# Side-chain recognition between a minibinder and UPF0235 protein IPM54_15470

The target is UPF0235 protein IPM54_15470 from Polyangiaceae: MSQPPNSLPGEWDRLEVSERAGAVRFSVHVRPRSSRSAIIGVRDGSLDVALTSPPAEGAANDELRKLLARAFEVTRRDVNIIVGLASRSKLIEINGITPALVRELLSKAKR

The starting design is a 65-residue minibinder: MNFNPEEQALLEEFQRQFIDGVREMMARHKDEVDEDLLGQSIAFLMKMLRGMERDFRDDLERLRQ

In silico complex, binder last:
Amino acid sequence: MSQPPNSLPGEWDRLEVSERAGAVRFSVHVRPRSSRSAIIGVRDGSLDVALTSPPAEGAANDELRKLLARAFEVTRRDVNIIVGLASRSKLIEINGITPALVRELLSKAKR
Amino acid sequence: MNFNPEEQALLEEFQRQFIDGVREMMARHKDEVDEDLLGQSIAFLMKMLRGMERDFRDDLERLRQ
């Protein structure tokens, strides 16, 4: 009956988040072609996410924006992929939230 | 190091992703340079480079199997 832990409260503290000009930045690593769209946990200070899309730039990026907007209770326009558009490793910027709110919402979110 | 054509294509894609990442970050600081912001940007790029390197290594091992 054991499942991999989605995350423990301490795990979300391991996400490296910076704040600049009313926005937060953090890195994301994408696992493409997964069975579901979900936030998995934190690995090496980055947010580990699963997406159903192949790693094609457009579809996976749209799915990622949708996933993060839902998790952080912002609009898709607030979620920006500022580096790594064509990579599984991406730098994300989200306007209008704080590092503390990011960790709070991750700890409440279902994976 | 000798890469066959498929492995060379993976290396070139990794290089392109890295160069594009640096270019994208530099474009965001073109007109306003702040030492603290530059340091934060470099730290994020280094972390992303580690992830891209790991992805490259995993992909390369897959091709060689």

The target site spans several strands and their adjoining loops. I82, V83 and L91 offer a hydrophobic patch, while the polar surface includes S18, H29, the basic R20, R25 and R88, and the acidic E16 and D44. The binder meets this site with two helices. All structures and outcomes here are computed rather than measured.

## M48V

Replacing M48 in helix 2 with valine is predicted to be highly favorable for binding. Both side chains rest against target V83, S89, K90 and L91. Elsewhere, binder S41 gains a hydrogen bond to target R25, and binder F44 reaches target E16 and V17. The compact valine may let the helix sit more snugly on the strands. This design becomes the running best.

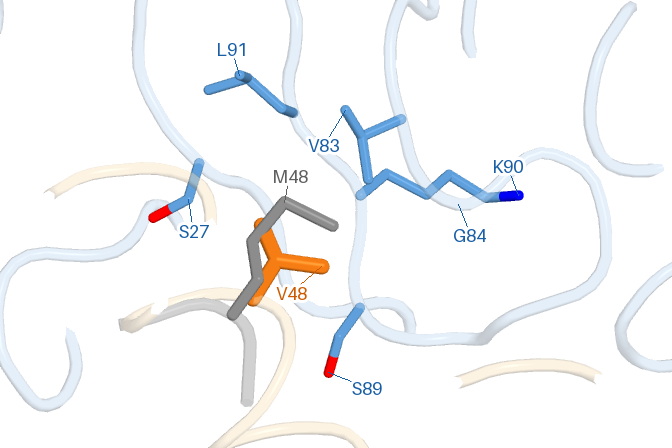
M48V, with the old side chain gray, the new one orange and target residues, including V83, S89, K90 and L91, blue. Throughout, dashed lines are the polar contacts of just the one model drawn; the text goes by what most predictions agree on, which may be fewer bonds.

## D55K

Grafting D55K onto the running best greatly loosens its predicted grip. In helix 2, the aspartate hydrogen-bonds to target H29 and S89 and forms a salt bridge with target R88. Lysine finds no lasting partner, and the binder adopts another pose, plausibly because a positive charge is unwelcome beside the arginine. D55 stays.

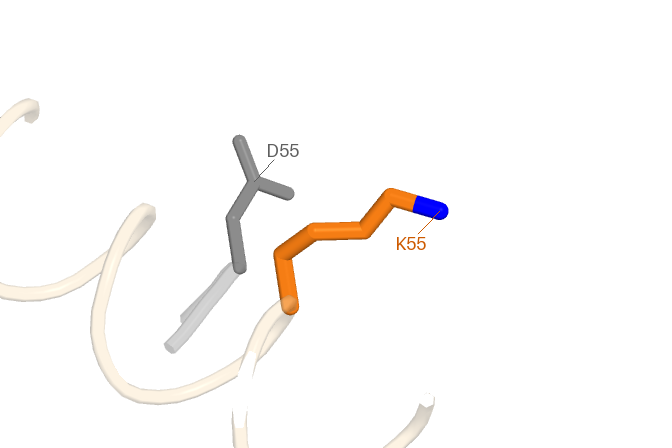
D55K, with the old binder overlaid on the new pose.

## D55Y

For D55Y, predicted binding is lower. Tyrosine keeps none of the aspartate's contacts with target H29, S89 and R88, and the pose changes. Since tyrosine is neutral, charge repulsion alone cannot explain this position's sensitivity.

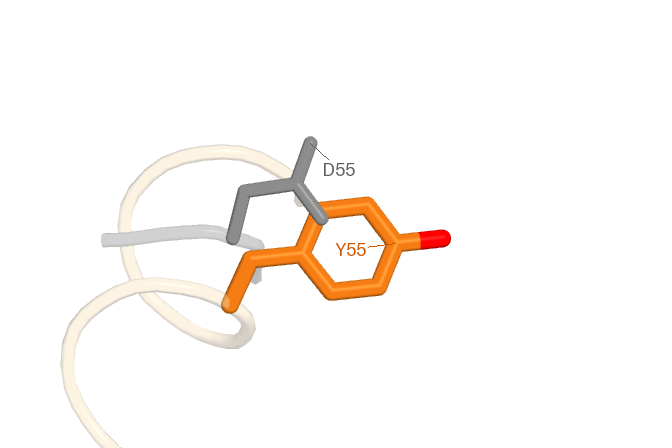
D55Y, with the old binder superimposed on the new pose.

## S41Y

The S41Y variant is predicted to be a much weaker binder than the running best. The helix 2 serine hydrogen-bonds to target R25, whereas tyrosine only leans against it. The lost bond, the added bulk or both may be responsible. S41 stays.

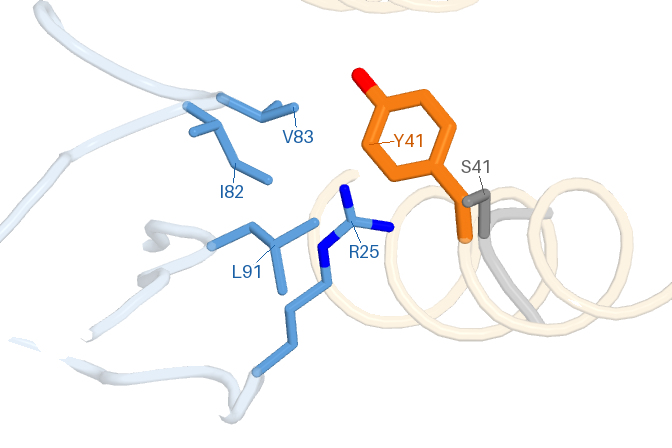
S41Y with target R25, I82, V83 and L91.

## E24V

The computed effect of E24V, in helix 1, is about neutral. Glutamate lies against target V83 and hydrogen-bonds to the backbone of target G84, while valine only grazes target I82. The salt bridge from binder D55 to target R88 also disappears. New contacts may compensate, including binder M25 with target L91 and a hydrogen bond from binder H29 to target R25. The edit is not kept.

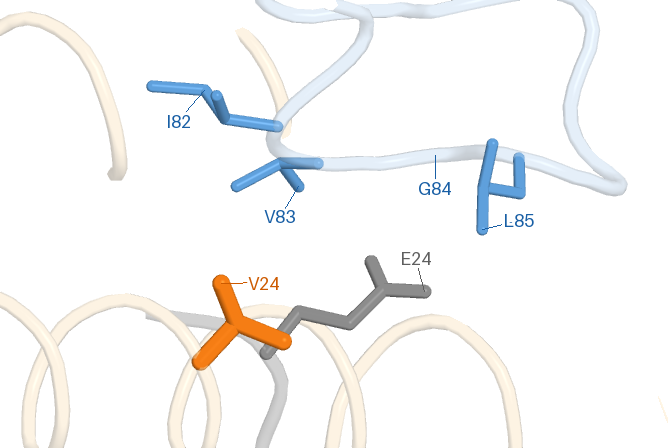
E24V with target I82, V83, G84 and L85.

## F44E

Introducing F44E greatly improves the running best's modelled grip. In helix 2, phenylalanine spreads across target E16, V17, S18, F26 and L91. Glutamate still touches L91, but adds a hydrogen bond to target S18 and a salt bridge with target R25. This partly polar surface appears to reward a matching charge over broad aromatic coverage.

Neighboring bonds rearrange too. Target R25 hydrogen-bonds to binder H29 in place of binder S41, and target R20 trades its salt bridge with binder E32 for a hydrogen bond to the backbone of binder L37. F44E is carried forward with M48V.

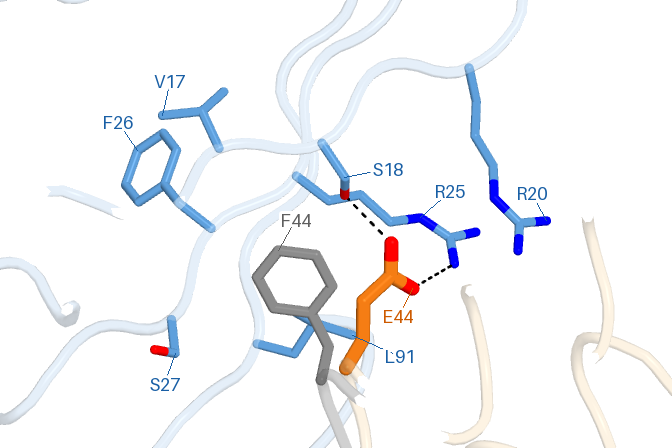
F44E with target S18, R25, F26 and L91.

## E44A

With E44A, expected binding is lower. Alanine retains contact with target L91 but cannot bond to target S18 or R25. This suggests that glutamate contributes through its carboxylate, beyond any benefit of removing the ring. E44 stays.

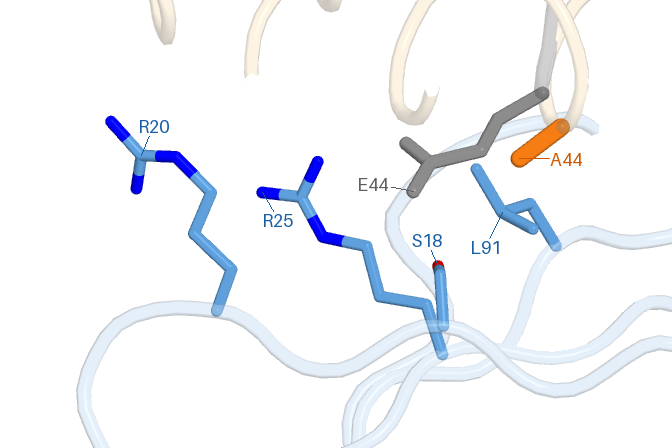
E44A with target S18, R20, R25 and L91.

## D55K alongside E44

The D55K variant is predicted to bind far more weakly than the running best. The aspartate's hydrogen bonds to target H29 and S89 vanish, as does its contact with target R88. The binder shifts, leaving lysine without a steady partner, so E44 apparently cannot make up for the loss.

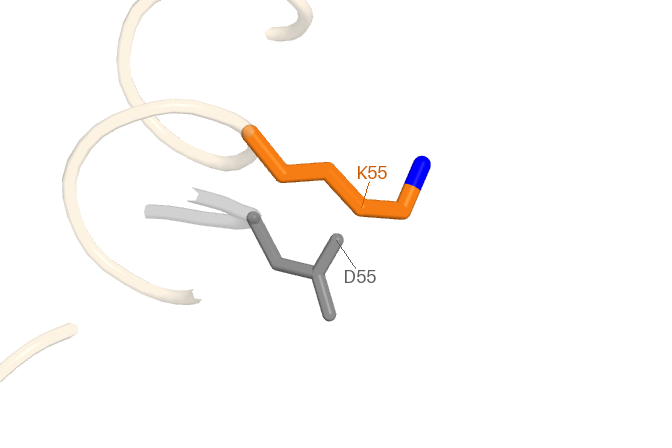
D55K in the E44 design, with the old binder laid over the new pose.

## D55F

D55F is computed to be highly unfavorable for binding. Phenylalanine cannot reproduce the hydrogen bonds to target H29 and S89, and it makes no persistent contact in the altered pose. Hydrophobic bulk seems a poor substitute for a small acid here.

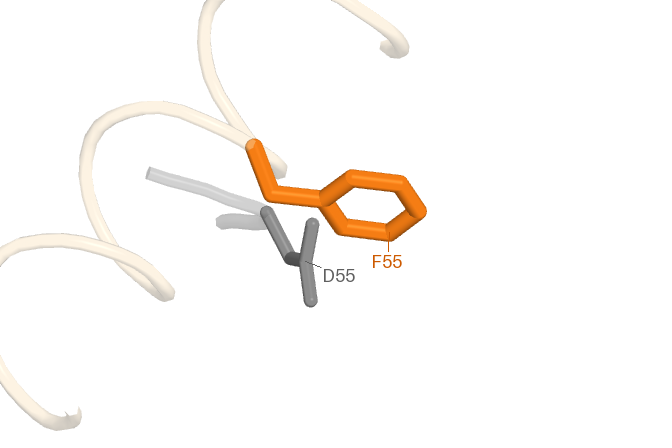
D55F, with the old binder overlaid on the new pose.

## D55Y alongside E44

Placing D55Y on the running best sharply loosens its predicted hold. The pose changes again, and position 55 loses target H29, S89 and R88. Tyrosine can form hydrogen bonds, but its hydroxyl probably lies too far from the backbone to stand in for the carboxylate. D55 is retained.

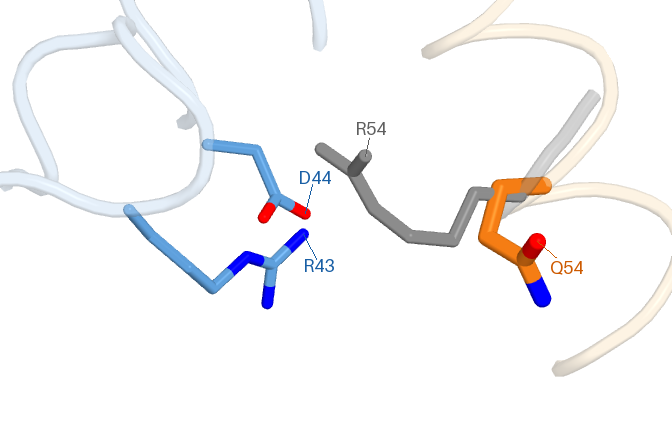
R54Q is drawn separately from this design.

## R54Q

For R54Q, modelled binding is about steady. The helix 2 arginine forms a salt bridge with target D44 but also sits near the positive target R43. Glutamine engages neither, so losing attraction and repulsion together may roughly cancel. R54 stays.

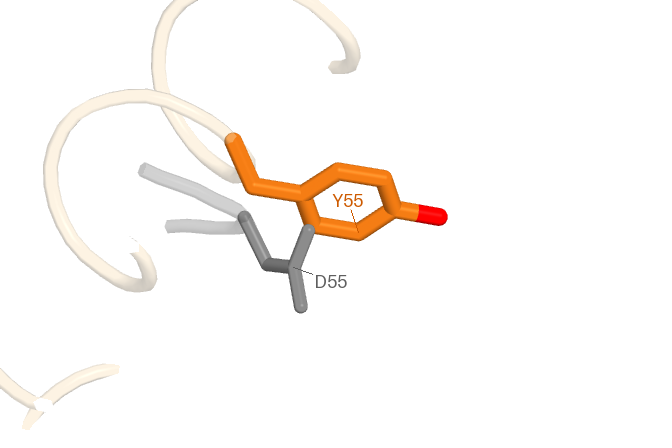
R54Q with target R43 and D44.

## L37N

The L37N variant is predicted to bind much like the running best. At this helix 2 position, both residues lie against target R20 and hydrogen-bond to it through their backbone. Binder Q40 gains a hydrogen bond to the same arginine without evident benefit.

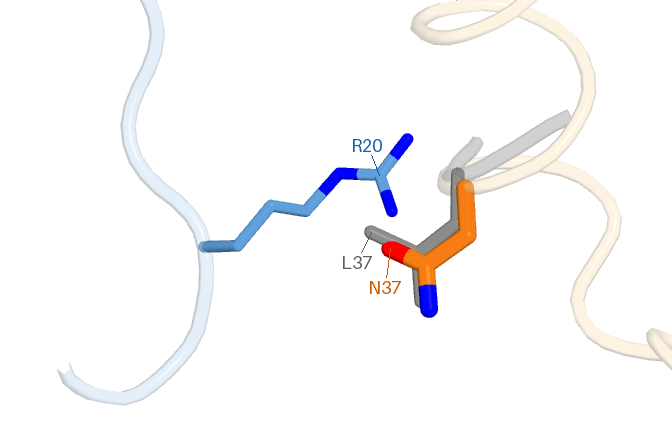
L37N with target R20.

## L37Q

The expected effect of L37Q is about neutral. Glutamine keeps the backbone bond to target R20 but loses leucine's close fit against it. Meanwhile, binder E32 pairs with that arginine and binder Q40 hydrogen-bonds to target S18. The side chain at 37 seems to matter little, and leucine stays.

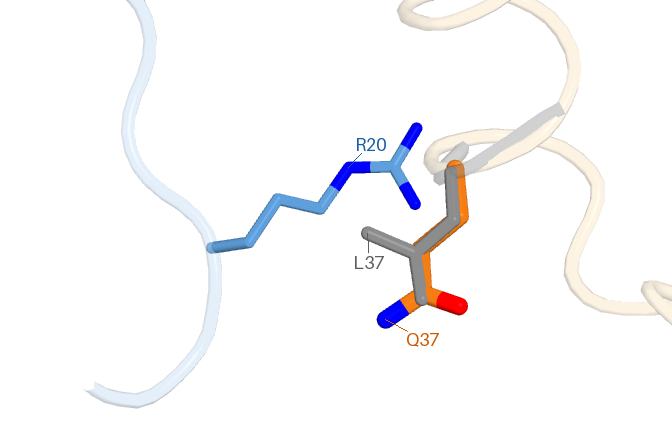
L37Q with target R20.

## V48Q

Grafting V48Q onto the running best greatly weakens its computed grip. Glutamine still touches target V83, K90 and L91, and adds hydrogen bonds to target S27 and the K90 backbone. However, it loses contact with target S89, and binder R28 loses its salt bridge with target E93. Since methionine also fares far worse than valine, the space probably suits a short side chain, and burying an amide may add a further cost. V48 stays.

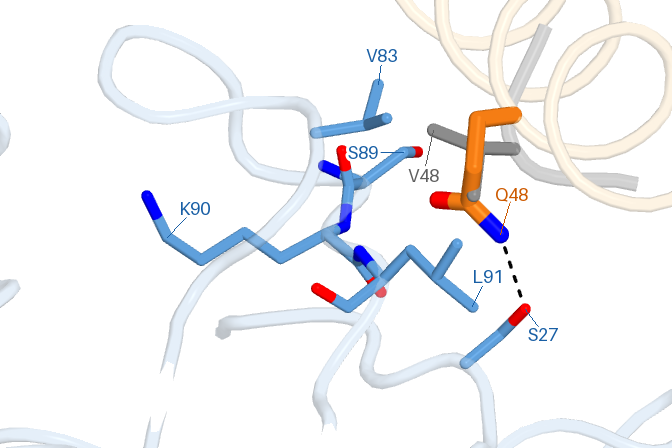
V48Q with target S27, V83, S89, K90 and L91.

## G51N

For G51N, predicted binding is essentially unchanged. In helix 2, glycine's backbone hydrogen bond to target S89 gives way to a bond from asparagine to target S46. The exchange appears about even, and the edit is not kept.

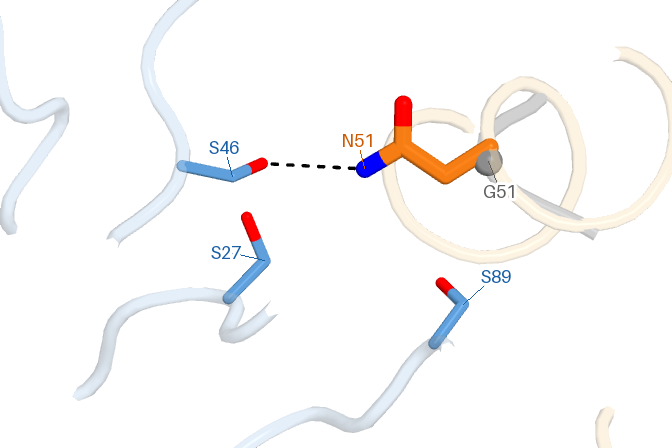
G51N with target S27, S46 and S89.

## E24K

The E24K variant is modelled to bind about as well as the running best. Lysine gives up glutamate's contacts with target V83 and the G84 backbone and merely brushes target I82, while binder M25 gains target L91. As with valine, the glutamate's contacts appear dispensable, although E24 is retained.

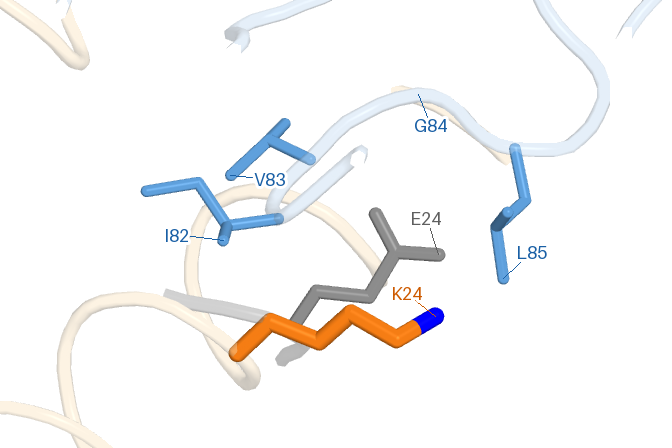
E24K with target I82, V83, G84 and L85.

## M25F

M25F, in helix 1, is predicted to be favorable for binding. Methionine rests against target V83, which phenylalanine only skims. Binder S41 regains its hydrogen bond to target R25, while the backbone of binder L37 loses its bond to target R20. These contacts do not clearly explain the gain. The edit is carried forward.

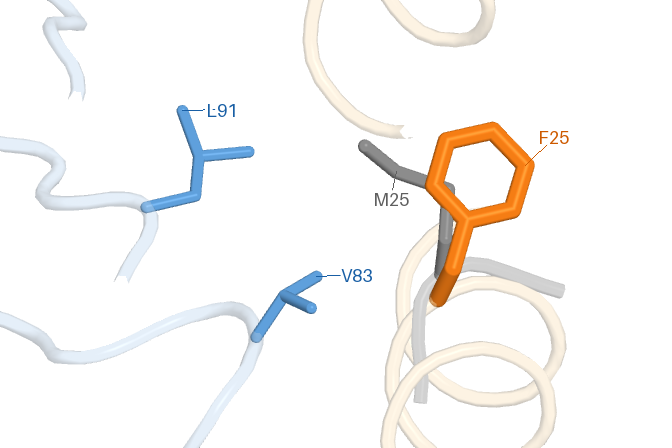
M25F with target V83 and L91.

## M25F, F44E and M48V together

The best design overall combines these edits and is predicted to bind far better than the start: MNFNPEEQALLEEFQRQFIDGVREFMARHKDEVDEDLLGQSIAELMKVLRGMERDFRDDLERLRQ

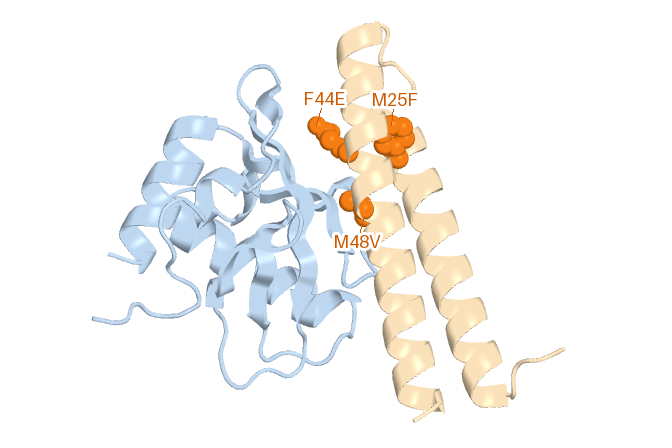
The final complex, with the target pale blue, the binder pale orange and the side chains changed by M25F, F44E and M48V as orange spheres.

## What this target wants from a binder

The predictions favor an interface carried by binder positions 44, 48 and 55 along helix 2. Glutamate suits 44, where it meets target S18 and R25. A compact hydrophobic valine suits 48, against target V83 and L91. Aspartate suits 55, facing target H29 and R88. The predictions also prefer serine to tyrosine at binder position 41 and, for unclear reasons, phenylalanine to methionine at 25. Binder positions 24, 37, 51 and 54 tolerate the replacements tried.

The predictions disfavor lysine or aromatic rings at 55, long side chains at 48 even when they add hydrogen bonds, and nonpolar residues in place of the acid at 44.